# A Minibinder on a DUF6972 Domain: Reading an Interface Through Its Mutations

The target was a DUF6972 domain-containing protein from Cyanobacteriota, shown here as a single chain that may be one domain of the whole.

Target sequence: MTSELINRHITLDARHIAKHLPGTPQMQRLLKKGQAAHVFNDENTMNQVAQCIIEEGEFIGTVRDYERYGMFFTEPIGYRISPDGSSIPLYYGEIKINADNQYHVIPRTRPSEE

The binder was a minibinder of 63 residues, and its starting design served as the first baseline.

Starting design: QLPIYKPMRTMRDLIEHLMKKAGMSDEEIAEIMKEVKDFKNLSDEEFIEIIEYIEKKKKERKQ

Backbone model:
């Protein structure tokens, strides 16, 4: 148990959920702009990944007002989907916590840089 | 519902785990691990190449 988040009152920031779920209009808009979409396998996976990070995630650092925690997983938690339809599996989950103690979770290839 | 996901500490350990799971030999794994100069600074393109290679090996062994 290395994460201090478990004793902290953080709440989910729902504004970021849809763009990280497959098949949503938010995801489709990113692809139409020519951008890659980073999506979890499903909402249940997103919730499980977030809970794992809250309990055992590693503090990565702070960028602007966001504290970041993350961890690798042994199975794909999601995919990076490119506009051409290709995809790669993602094994890293990251939560970002803003100054109001609201968090959202993102699947990534690796820990984000500052 | 059972936990689907087990933690892994580093990119290096993840990649090694995936290669073993794909059935790659210790010698193949050692060659790839030697050729990657810096796992901490692995580019997205390098990561993708490694993952695609591992998936190819997985498919070859399923045949």
């Amino acid at each position: 148990m290395t994460s201090e988040l478990i004793n902290r009152h953080i709440t989910l920031d729902a504004r970021h959920i849809a763009k990280h779920l497959p098949g949503t209009p938010q995801m489709q808009r990113l692809l139409k702009k020519g951008q890659a979409a980073h999506v979890f396998n499903d909402e249940n996976t997103m919730n499980q990944v977030a809970q794992c990070i809250i309990e055992e995630g590693e503090f990565i650092g702070t960028v602007r007002d966001y504290e970041r925690y993350g961890m690798f997983f042994t199975e794909p938690i999601g995919y990076r989907i490119s506009p051409d339809g290709s995809s790669i599996p993602l094994y890293y989950g990251e939560i970002k916590i803003n100054a109001d103690n609201q968090y959202h979770v993102i699947p990534r290839t690796r820990p984000s840089e500052e | 519902q059972l936990p689907i996901y087990k933690p892994m500490r580093t990119m290096r350990d993840l990649i090694e785990h995936l290669m073993k799971k794909a059935g790659m030999s210790d010698e193949e794994i050692a060659e790839i691990m030697k050729e990657v100069k810096d796992f901490k600074n692995l580019s997205d393109e390098e990561f993708i190449e490694i993952i695609e290679y591992i998936e190819k090996k997985k498919k070859e062994r399923k045949q």

Both the structures and the verdicts on binding in this study were computed; nothing was measured.

In the starting model, the binder touched the target through three segments. Its opening loop ran beside the target strand containing Met71 and Phe72: binder Lys6 and Met8 made backbone hydrogen bonds to target Thr74 and Phe72, while binder Tyr5 lay against target Thr45, Phe73, Glu75 and Ile77. From the binder's first helix, Met11, Leu14 and Leu18 covered target Phe72 and Tyr91, and Lys21 paired with target Glu75. From its third helix, Asp44 faced target Arg80 and Arg110, Phe47 rested on target Thr109, and Ile48 and Ile51 met target Ile88 and Pro89.

Each variant below was built on the baseline of its moment, and replaced it only if it was predicted to bind better.

## Pro7Gly + Phe47Ala

This variant changed the opening loop and the third helix, and was expected to be a far stronger binder. It became the new baseline. Binder Pro7 had packed on target Met71, and Gly7 made no steady contact. Phe47 had packed on target Thr109, which Ala47 only grazed. The binder also shifted its pose: Leu2 now reached target Val49, Lys6 formed a salt bridge with target Glu56, and Met11 added target Pro111, while Asp44 gave up its salt bridge with target Arg80. The smaller side chains may have allowed this resettling, but the two mutations were not separated.

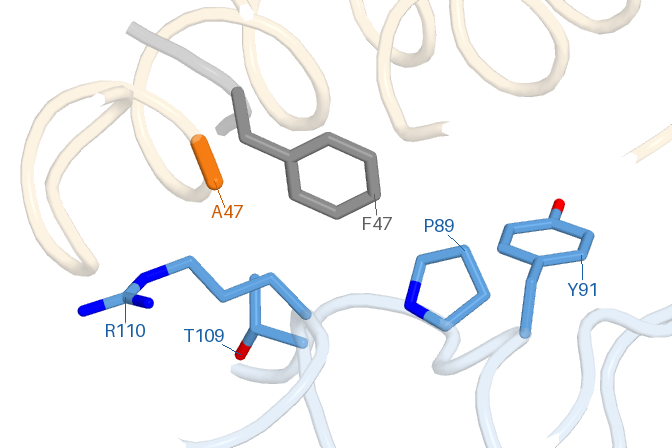
Close-up of Phe47Ala near target Pro89, Tyr91, Thr109 and Arg110, with the old side chain in gray, the new one in orange and the target's residues in blue. The close-ups each come from a single predicted structure, whose polar contacts are dashed; the text goes by what most predictions agree on, which may be fewer bonds.

## Tyr5Phe + Met11Arg + Leu42Tyr

With these three mutations, predicted binding was far weaker, and the baseline stood. Tyr5 had only light contact with target Thr74 by then. Met11, on the first helix, had packed on target Phe72, Arg110 and Pro111, and Leu42, in a loop, had made a backbone hydrogen bond to target Arg110. The model no longer placed the binder reliably, so no new contacts can be read. Met11Arg is a plausible culprit, since it set a positive charge in a largely greasy site beside another arginine, but it was not tested alone.

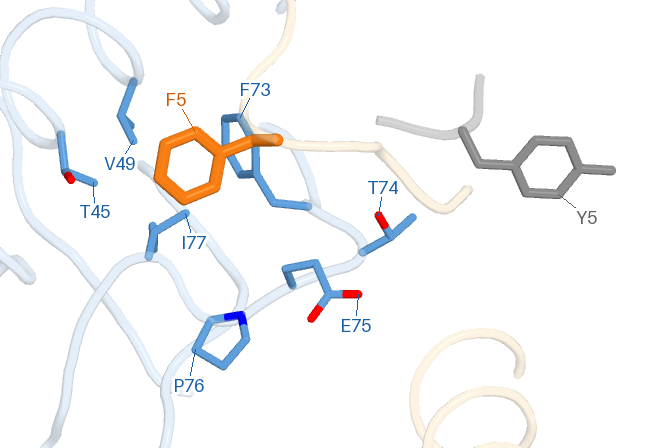
Close-up of Tyr5Phe, with the variant laid onto the earlier design's pose, near target Thr45, Val49, Phe73, Thr74, Glu75, Pro76 and Ile77.

## Pro3Gly + Lys6Gln + Leu14Glu

This combination also came out far behind in the prediction and was dropped. In the loop, Pro3 had hydrogen-bonded through its backbone to target Thr74 and packed on target Glu75; Gly3 kept only a faint contact with Thr74. Gln6 lost the salt bridge that Lys6 had made with target Glu56. On the first helix, Leu14 had covered target Phe72 and Tyr91, whereas Glu14 kept only Phe72. Lost charge pairing at position 6 and a charge placed against aromatic rings at position 14 could both have contributed; their shares are unknown.

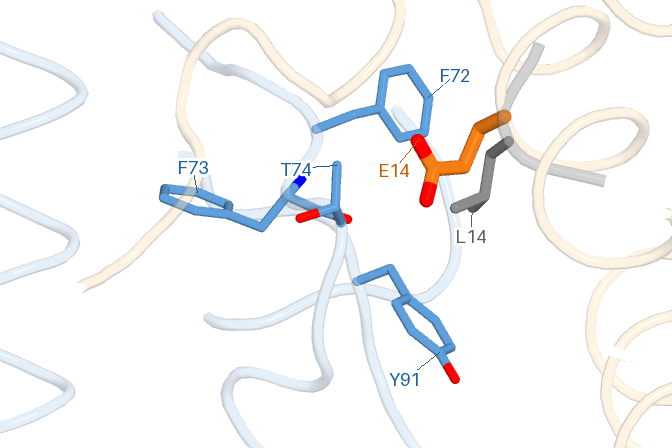
Close-up of Leu14Glu near target Phe72, Phe73, Thr74 and Tyr91.

## Lys6Arg + Arg9Ser + Asp44Glu

These mutations were predicted to be harmless, with binding about level, so the baseline was kept. Arg6 held the salt bridge to target Glu56 that Lys6 had made. Position 9, in the loop, grazed target Glu58 and Phe72 with either residue. On the third helix, Asp44 had paired with target Arg110, while Glu44 hydrogen-bonded to target Thr109 instead. The level result fits the chemistry, as positions 6 and 44 both kept their charge.

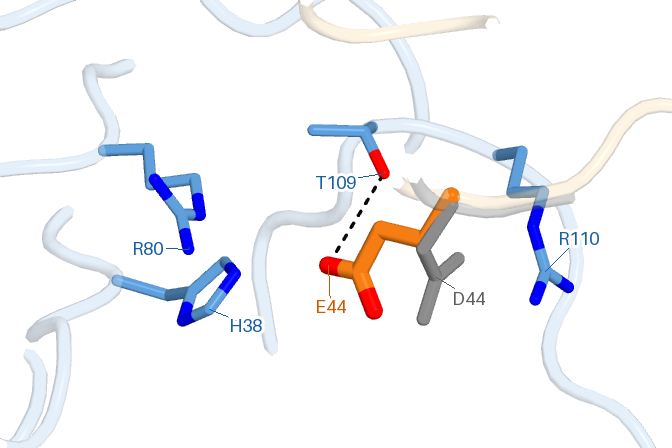
Close-up of Asp44Glu near target His38, Arg80, Thr109 and Arg110.

## Pro3Gly + Ile4Leu + Tyr5Glu

Three neighboring loop mutations left predicted binding essentially unchanged, and they were not carried forward. Gly3 retained the backbone hydrogen bonds to target Thr74 but lost the packing on target Glu75. Leu4 covered target Met71 and Phe73 just as Ile4 had, as expected for two greasy side chains of equal size. Position 5 touched target Thr74 only lightly, whether as tyrosine or glutamate.

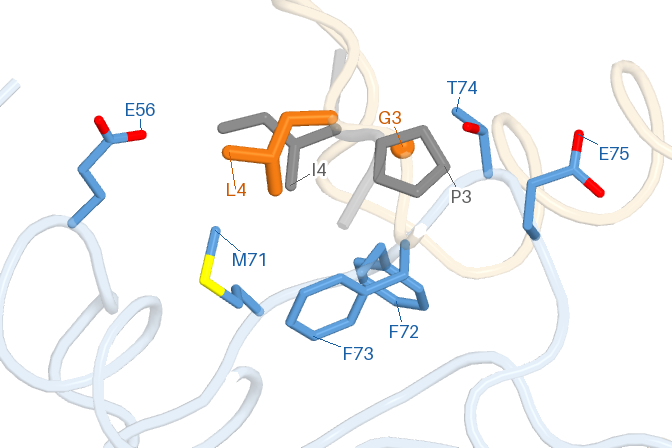
Close-up of Pro3Gly and Ile4Leu near target Glu56, Met71, Phe72, Phe73, Thr74 and Glu75.

## Tyr5Glu + Lys6Arg + Asp44Glu

This variant was expected to be a stronger binder, and it became the baseline. Glu5 still brushed target Thr74, and Arg6 kept the salt bridge with target Glu56. Glu44 no longer made the salt bridge that Asp44 had formed with target Arg110, but lay loosely among target His38, Arg80, Thr109 and Arg110. These contacts do not explain the gain. All three mutations had already appeared in variants predicted to be level, so the benefit may lie in their combination.

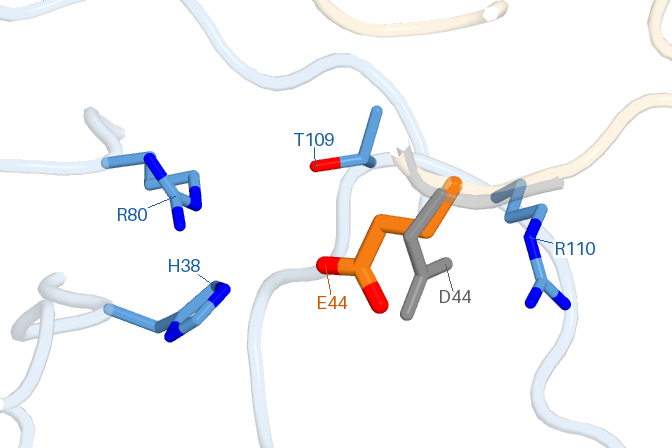
Close-up of Asp44Glu near target His38, Arg80, Thr109 and Arg110.

## Thr10Gly + Leu14Thr

This pair was predicted to be harmful, and the baseline remained. Position 10, at the end of the loop, brushed target Phe72 before and after. On the first helix, Leu14 had packed on target Phe72 and Tyr91, while Thr14 kept only Phe72. Nearby, Leu2 exchanged its packing on target Gln48, Val49 and Phe73 for a backbone hydrogen bond to Gln48, and Ile4 moved onto target Thr45. The smaller, more polar threonine gave up greasy contact with Tyr91, which may account for part of the loss.

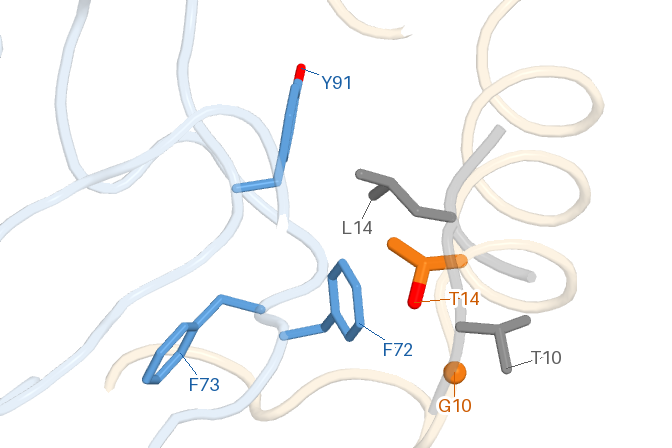
Close-up of Thr10Gly and Leu14Thr near target Phe72, Phe73 and Tyr91.

## Arg9Ser + Leu14Thr + Ala47Met

Predicted binding was far weaker here, and the variant was set aside. Ser9 grazed target Glu58 where Arg9 had grazed Phe72. Thr14 again lost target Tyr91 while keeping Phe72. On the third helix, Met47 packed on target Thr109, which Ala47 had scarcely touched. The pose shifted, with Ile4 gaining target Thr45 and Gln48 as Leu2 let go of its packing. The added bulk at position 47 brought a contact but no predicted benefit, though its own effect cannot be isolated.

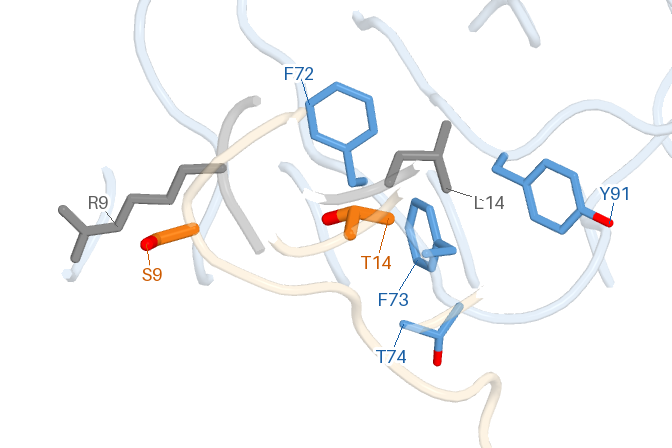
Close-up of Arg9Ser and Leu14Thr near target Phe72, Phe73, Thr74 and Tyr91.

## Thr10Leu + Leu18Trp + Ile51Phe

These mutations together were predicted to be strongly harmful, so the baseline was unchanged. Thr10 had barely met target Phe72, Leu18 on the first helix had packed on target Tyr91, and Ile51 on the third had packed on target Ile88 and Pro89. No dependable placement emerged for the variant. All three new side chains were larger, and crowding is one possible reason, but the model does not show which mattered.

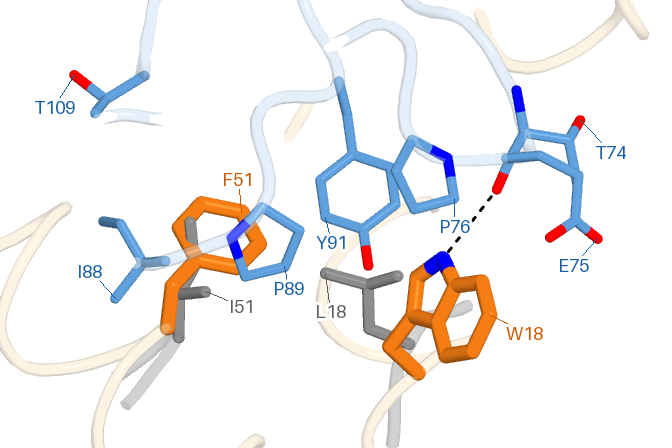
Close-up of Leu18Trp and Ile51Phe near target Thr74, Glu75, Pro76, Ile88, Pro89, Tyr91 and Thr109.

## Gln1Asn + Leu14Thr

This variant came out behind in the prediction and was not kept. At the start of the loop, Gln1 had lightly touched target Gln48, and Asn1 lightly touched target Asn44. Thr14 once more held target Phe72 without Tyr91. The pose shifted, and Ile4 took up target Thr45 and Gln48 as Leu2 lost its packing there. Reduced greasy cover over Tyr91 is again a reasonable, unproven explanation.

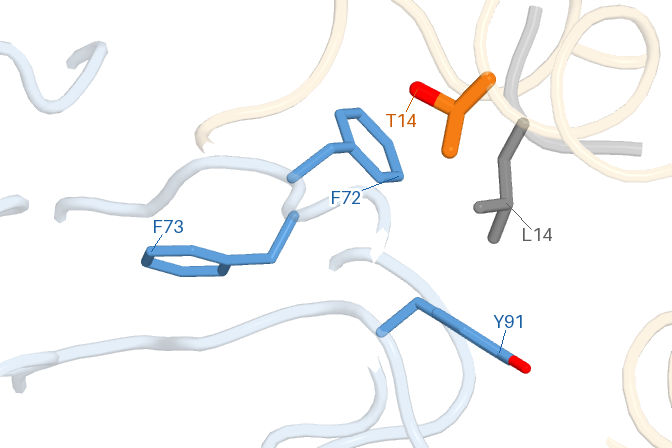
Close-up of Leu14Thr near target Phe72, Phe73 and Tyr91.

## Ile4Arg + Leu42Asn + Ile48Leu

The prediction was for weaker binding, and the baseline held. Ile4 had packed on target Met71 and Phe73; Arg4 turned to target Cys52, Glu56 and Met71 and formed a salt bridge with Glu56. Asn42 touched target Arg110 as faintly as Leu42 had, adding target Glu113. Leu48 kept target Arg80 and Ile88 and gained Thr109. Binder Arg6 already lay near Glu56, so a second positive charge there may have added little in return for the lost cover on Phe73.

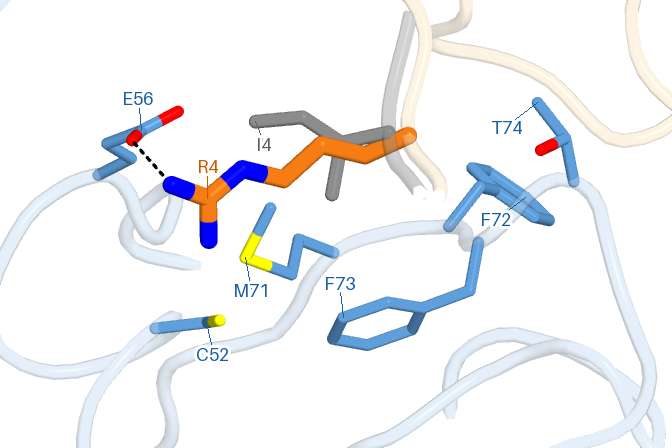
Close-up of Ile4Arg near target Cys52, Glu56, Met71, Phe72, Phe73 and Thr74.

## Met8Pro + Thr10Gly + Leu14Thr

This variant was predicted to be helpful and became the new baseline. Met8 had packed on target Phe72 and Thr74, which Pro8 only skimmed. Gly10 and Thr14 behaved as before, with Thr14 on Phe72 alone, and Ile4 again settled against target Thr45 and Gln48. Without Met8Pro, the other two mutations had been predicted to weaken binding on the same baseline, so the proline made the difference in their company. The contacts do not show how.

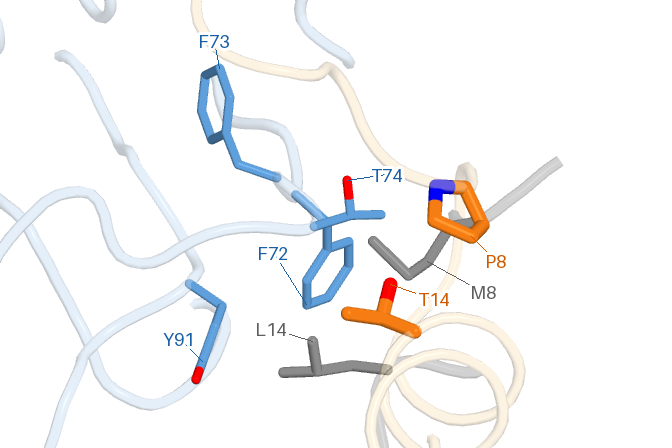
Close-up of Met8Pro and Leu14Thr near target Phe72, Phe73, Thr74 and Tyr91.

## Leu2Ile + Pro8Ala

These two loop mutations made predicted binding far weaker, and they were rejected. Leu2 had made a backbone hydrogen bond to target Gln48, which Ile2 barely touched. Ala8 kept a slight contact with target Phe72 but lost Thr74. Binder Glu5 also moved off target Glu75. The lost hydrogen bond may have hurt, but so modest a set of changes does not fully explain so large a drop.

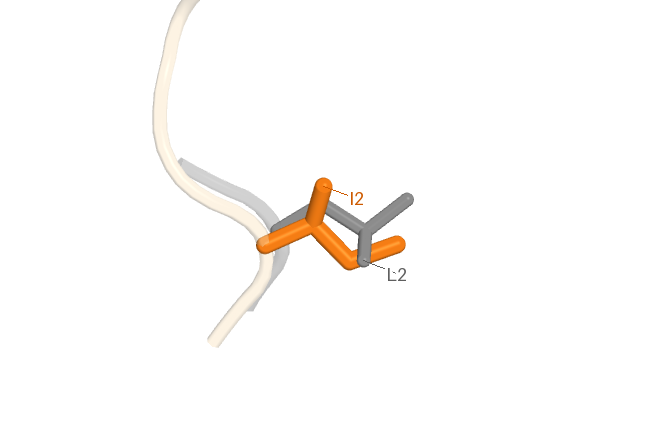
Close-up of Leu2Ile, with no target residue close enough to be drawn.

## Pro3Val + Glu44Gln + Glu52Lys

The variant was expected to be a far weaker binder, and the baseline stayed in place. Val3 grazed target Gln48 and Glu75 as Pro3 had. On the third helix, Lys52 still packed on target Ile88, as Glu52 had. The clear change was at position 44: Glu44 had paired with target Arg80 and hydrogen-bonded to target Thr109, and Gln44 kept only loose contacts. Losing the negative charge opposite Arg80 is the likeliest reason, although the mutations were made together.

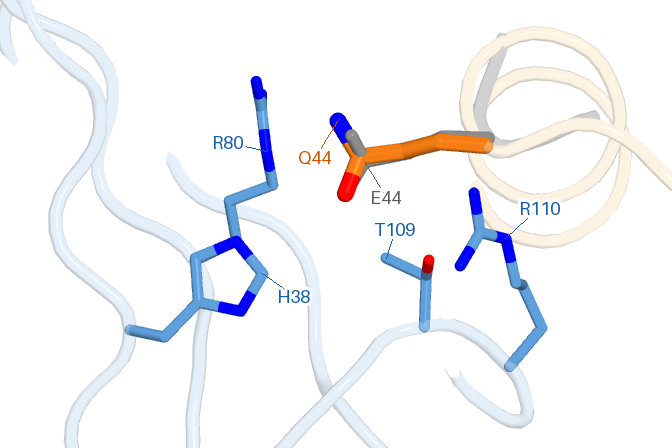
Close-up of Glu44Gln near target His38, Arg80, Thr109 and Arg110.

## Ile4Lys + Arg6Phe

Predicted binding fell far below the baseline, which was retained. Ile4 had packed on target Thr45, Gln48, Phe73 and Glu75, while Lys4 reached only Cys52. Arg6 had formed salt bridges with target Glu55 and Glu56, and Phe6 merely brushed target Phe72. Binder Glu5 also lost its hydrogen bonds to target Thr74 and Glu75. An uncharged ring could not answer the two glutamates, which probably contributed, alongside the loss of greasy contact at position 4.

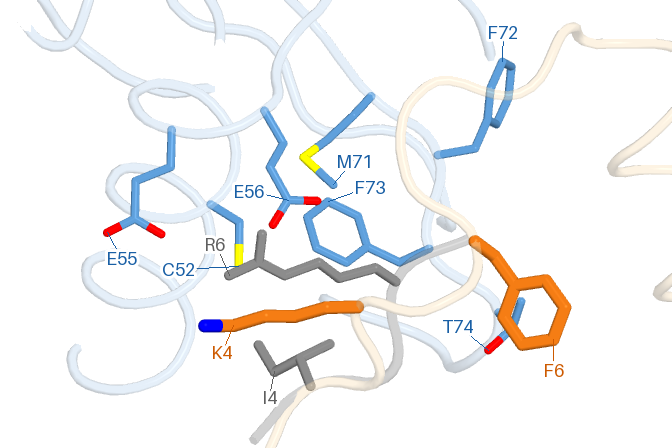
Close-up of Ile4Lys and Arg6Phe near target Cys52, Glu55, Glu56, Met71, Phe72, Phe73 and Thr74.

## Leu18Lys + Glu44Met

This last pair was predicted to be severely harmful and was discarded. Leu18 had packed on target Thr74 and Tyr91 from the first helix, and Glu44 had paired with target Arg80 from the third. The variant had no trustworthy placement on the target. Lysine gave up greasy cover beside Tyr91, and methionine could not pair with Arg80; either change, or both, may lie behind the result.

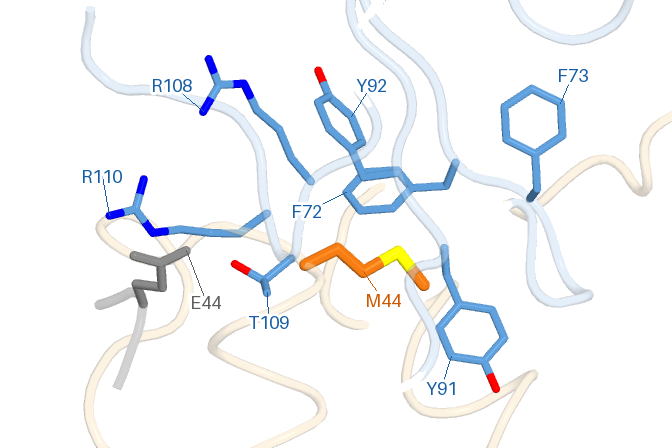
Close-up of Glu44Met, with the variant laid onto the earlier design's pose, near target Phe72, Phe73, Tyr91, Tyr92, Arg108, Thr109 and Arg110.

## The final design

The best design overall was the Met8Pro + Thr10Gly + Leu14Thr variant, which also carried Tyr5Glu, Lys6Arg, Pro7Gly, Asp44Glu and Phe47Ala from earlier rounds. It was predicted to bind far more strongly than the starting design.

Final design: QLPIERGPRGMRDTIEHLMKKAGMSDEEIAEIMKEVKDFKNLSEEEAIEIIEYIEKKKKERKQ

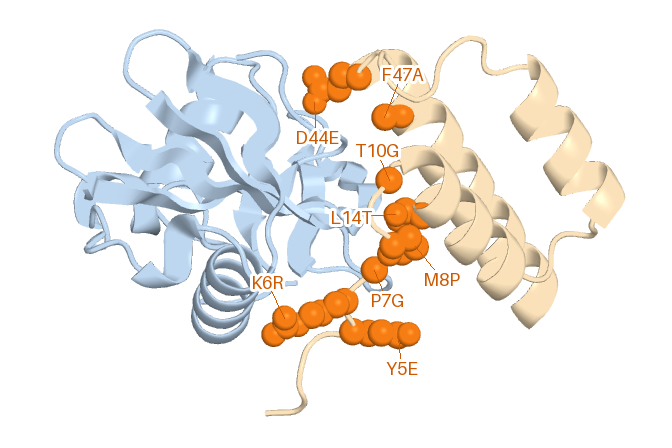
The whole final complex, with the target in pale blue, the binder in pale orange and the side chains that differ from the start shown as orange spheres.

## What this target wants from a binder

The predictions favor a binder that matches charge at two sites and keeps greasy side chains between them. At position 6, facing target Glu55 and Glu56, they favor a positive side chain: lysine and arginine both served, while variants with glutamine or phenylalanine fell far behind. At position 44, near target Arg80, Thr109 and Arg110, they favor a negative one. Aspartate and glutamate were both tolerated, whereas glutamine and methionine appeared only in much weaker variants.

Position 4 is best kept greasy, as isoleucine or leucine, against Phe73 and its neighbors; arginine and lysine there came with losses. Leucine at position 18, against Tyr91, and isoleucine at position 51, against Ile88 and Pro89, are the safer choices, since their replacements appeared only in failed combinations. The same caution applies to Met11 on Phe72 and to Leu2 beside Gln48.

Position 14 depends on its surroundings: threonine was predicted to help only alongside Met8Pro, and glutamate came with a large loss. More contact is not a goal in itself. Alanine at position 47 belonged to a much improved variant, while methionine there packed more closely in a much weaker one. The predictions advise against charges on the greasy surface, against losing the charge at positions 6 and 44, and against adding bulk at several contact positions at once. Because most mutations were tested in groups, each of these lessons is a strong hint rather than a proven rule.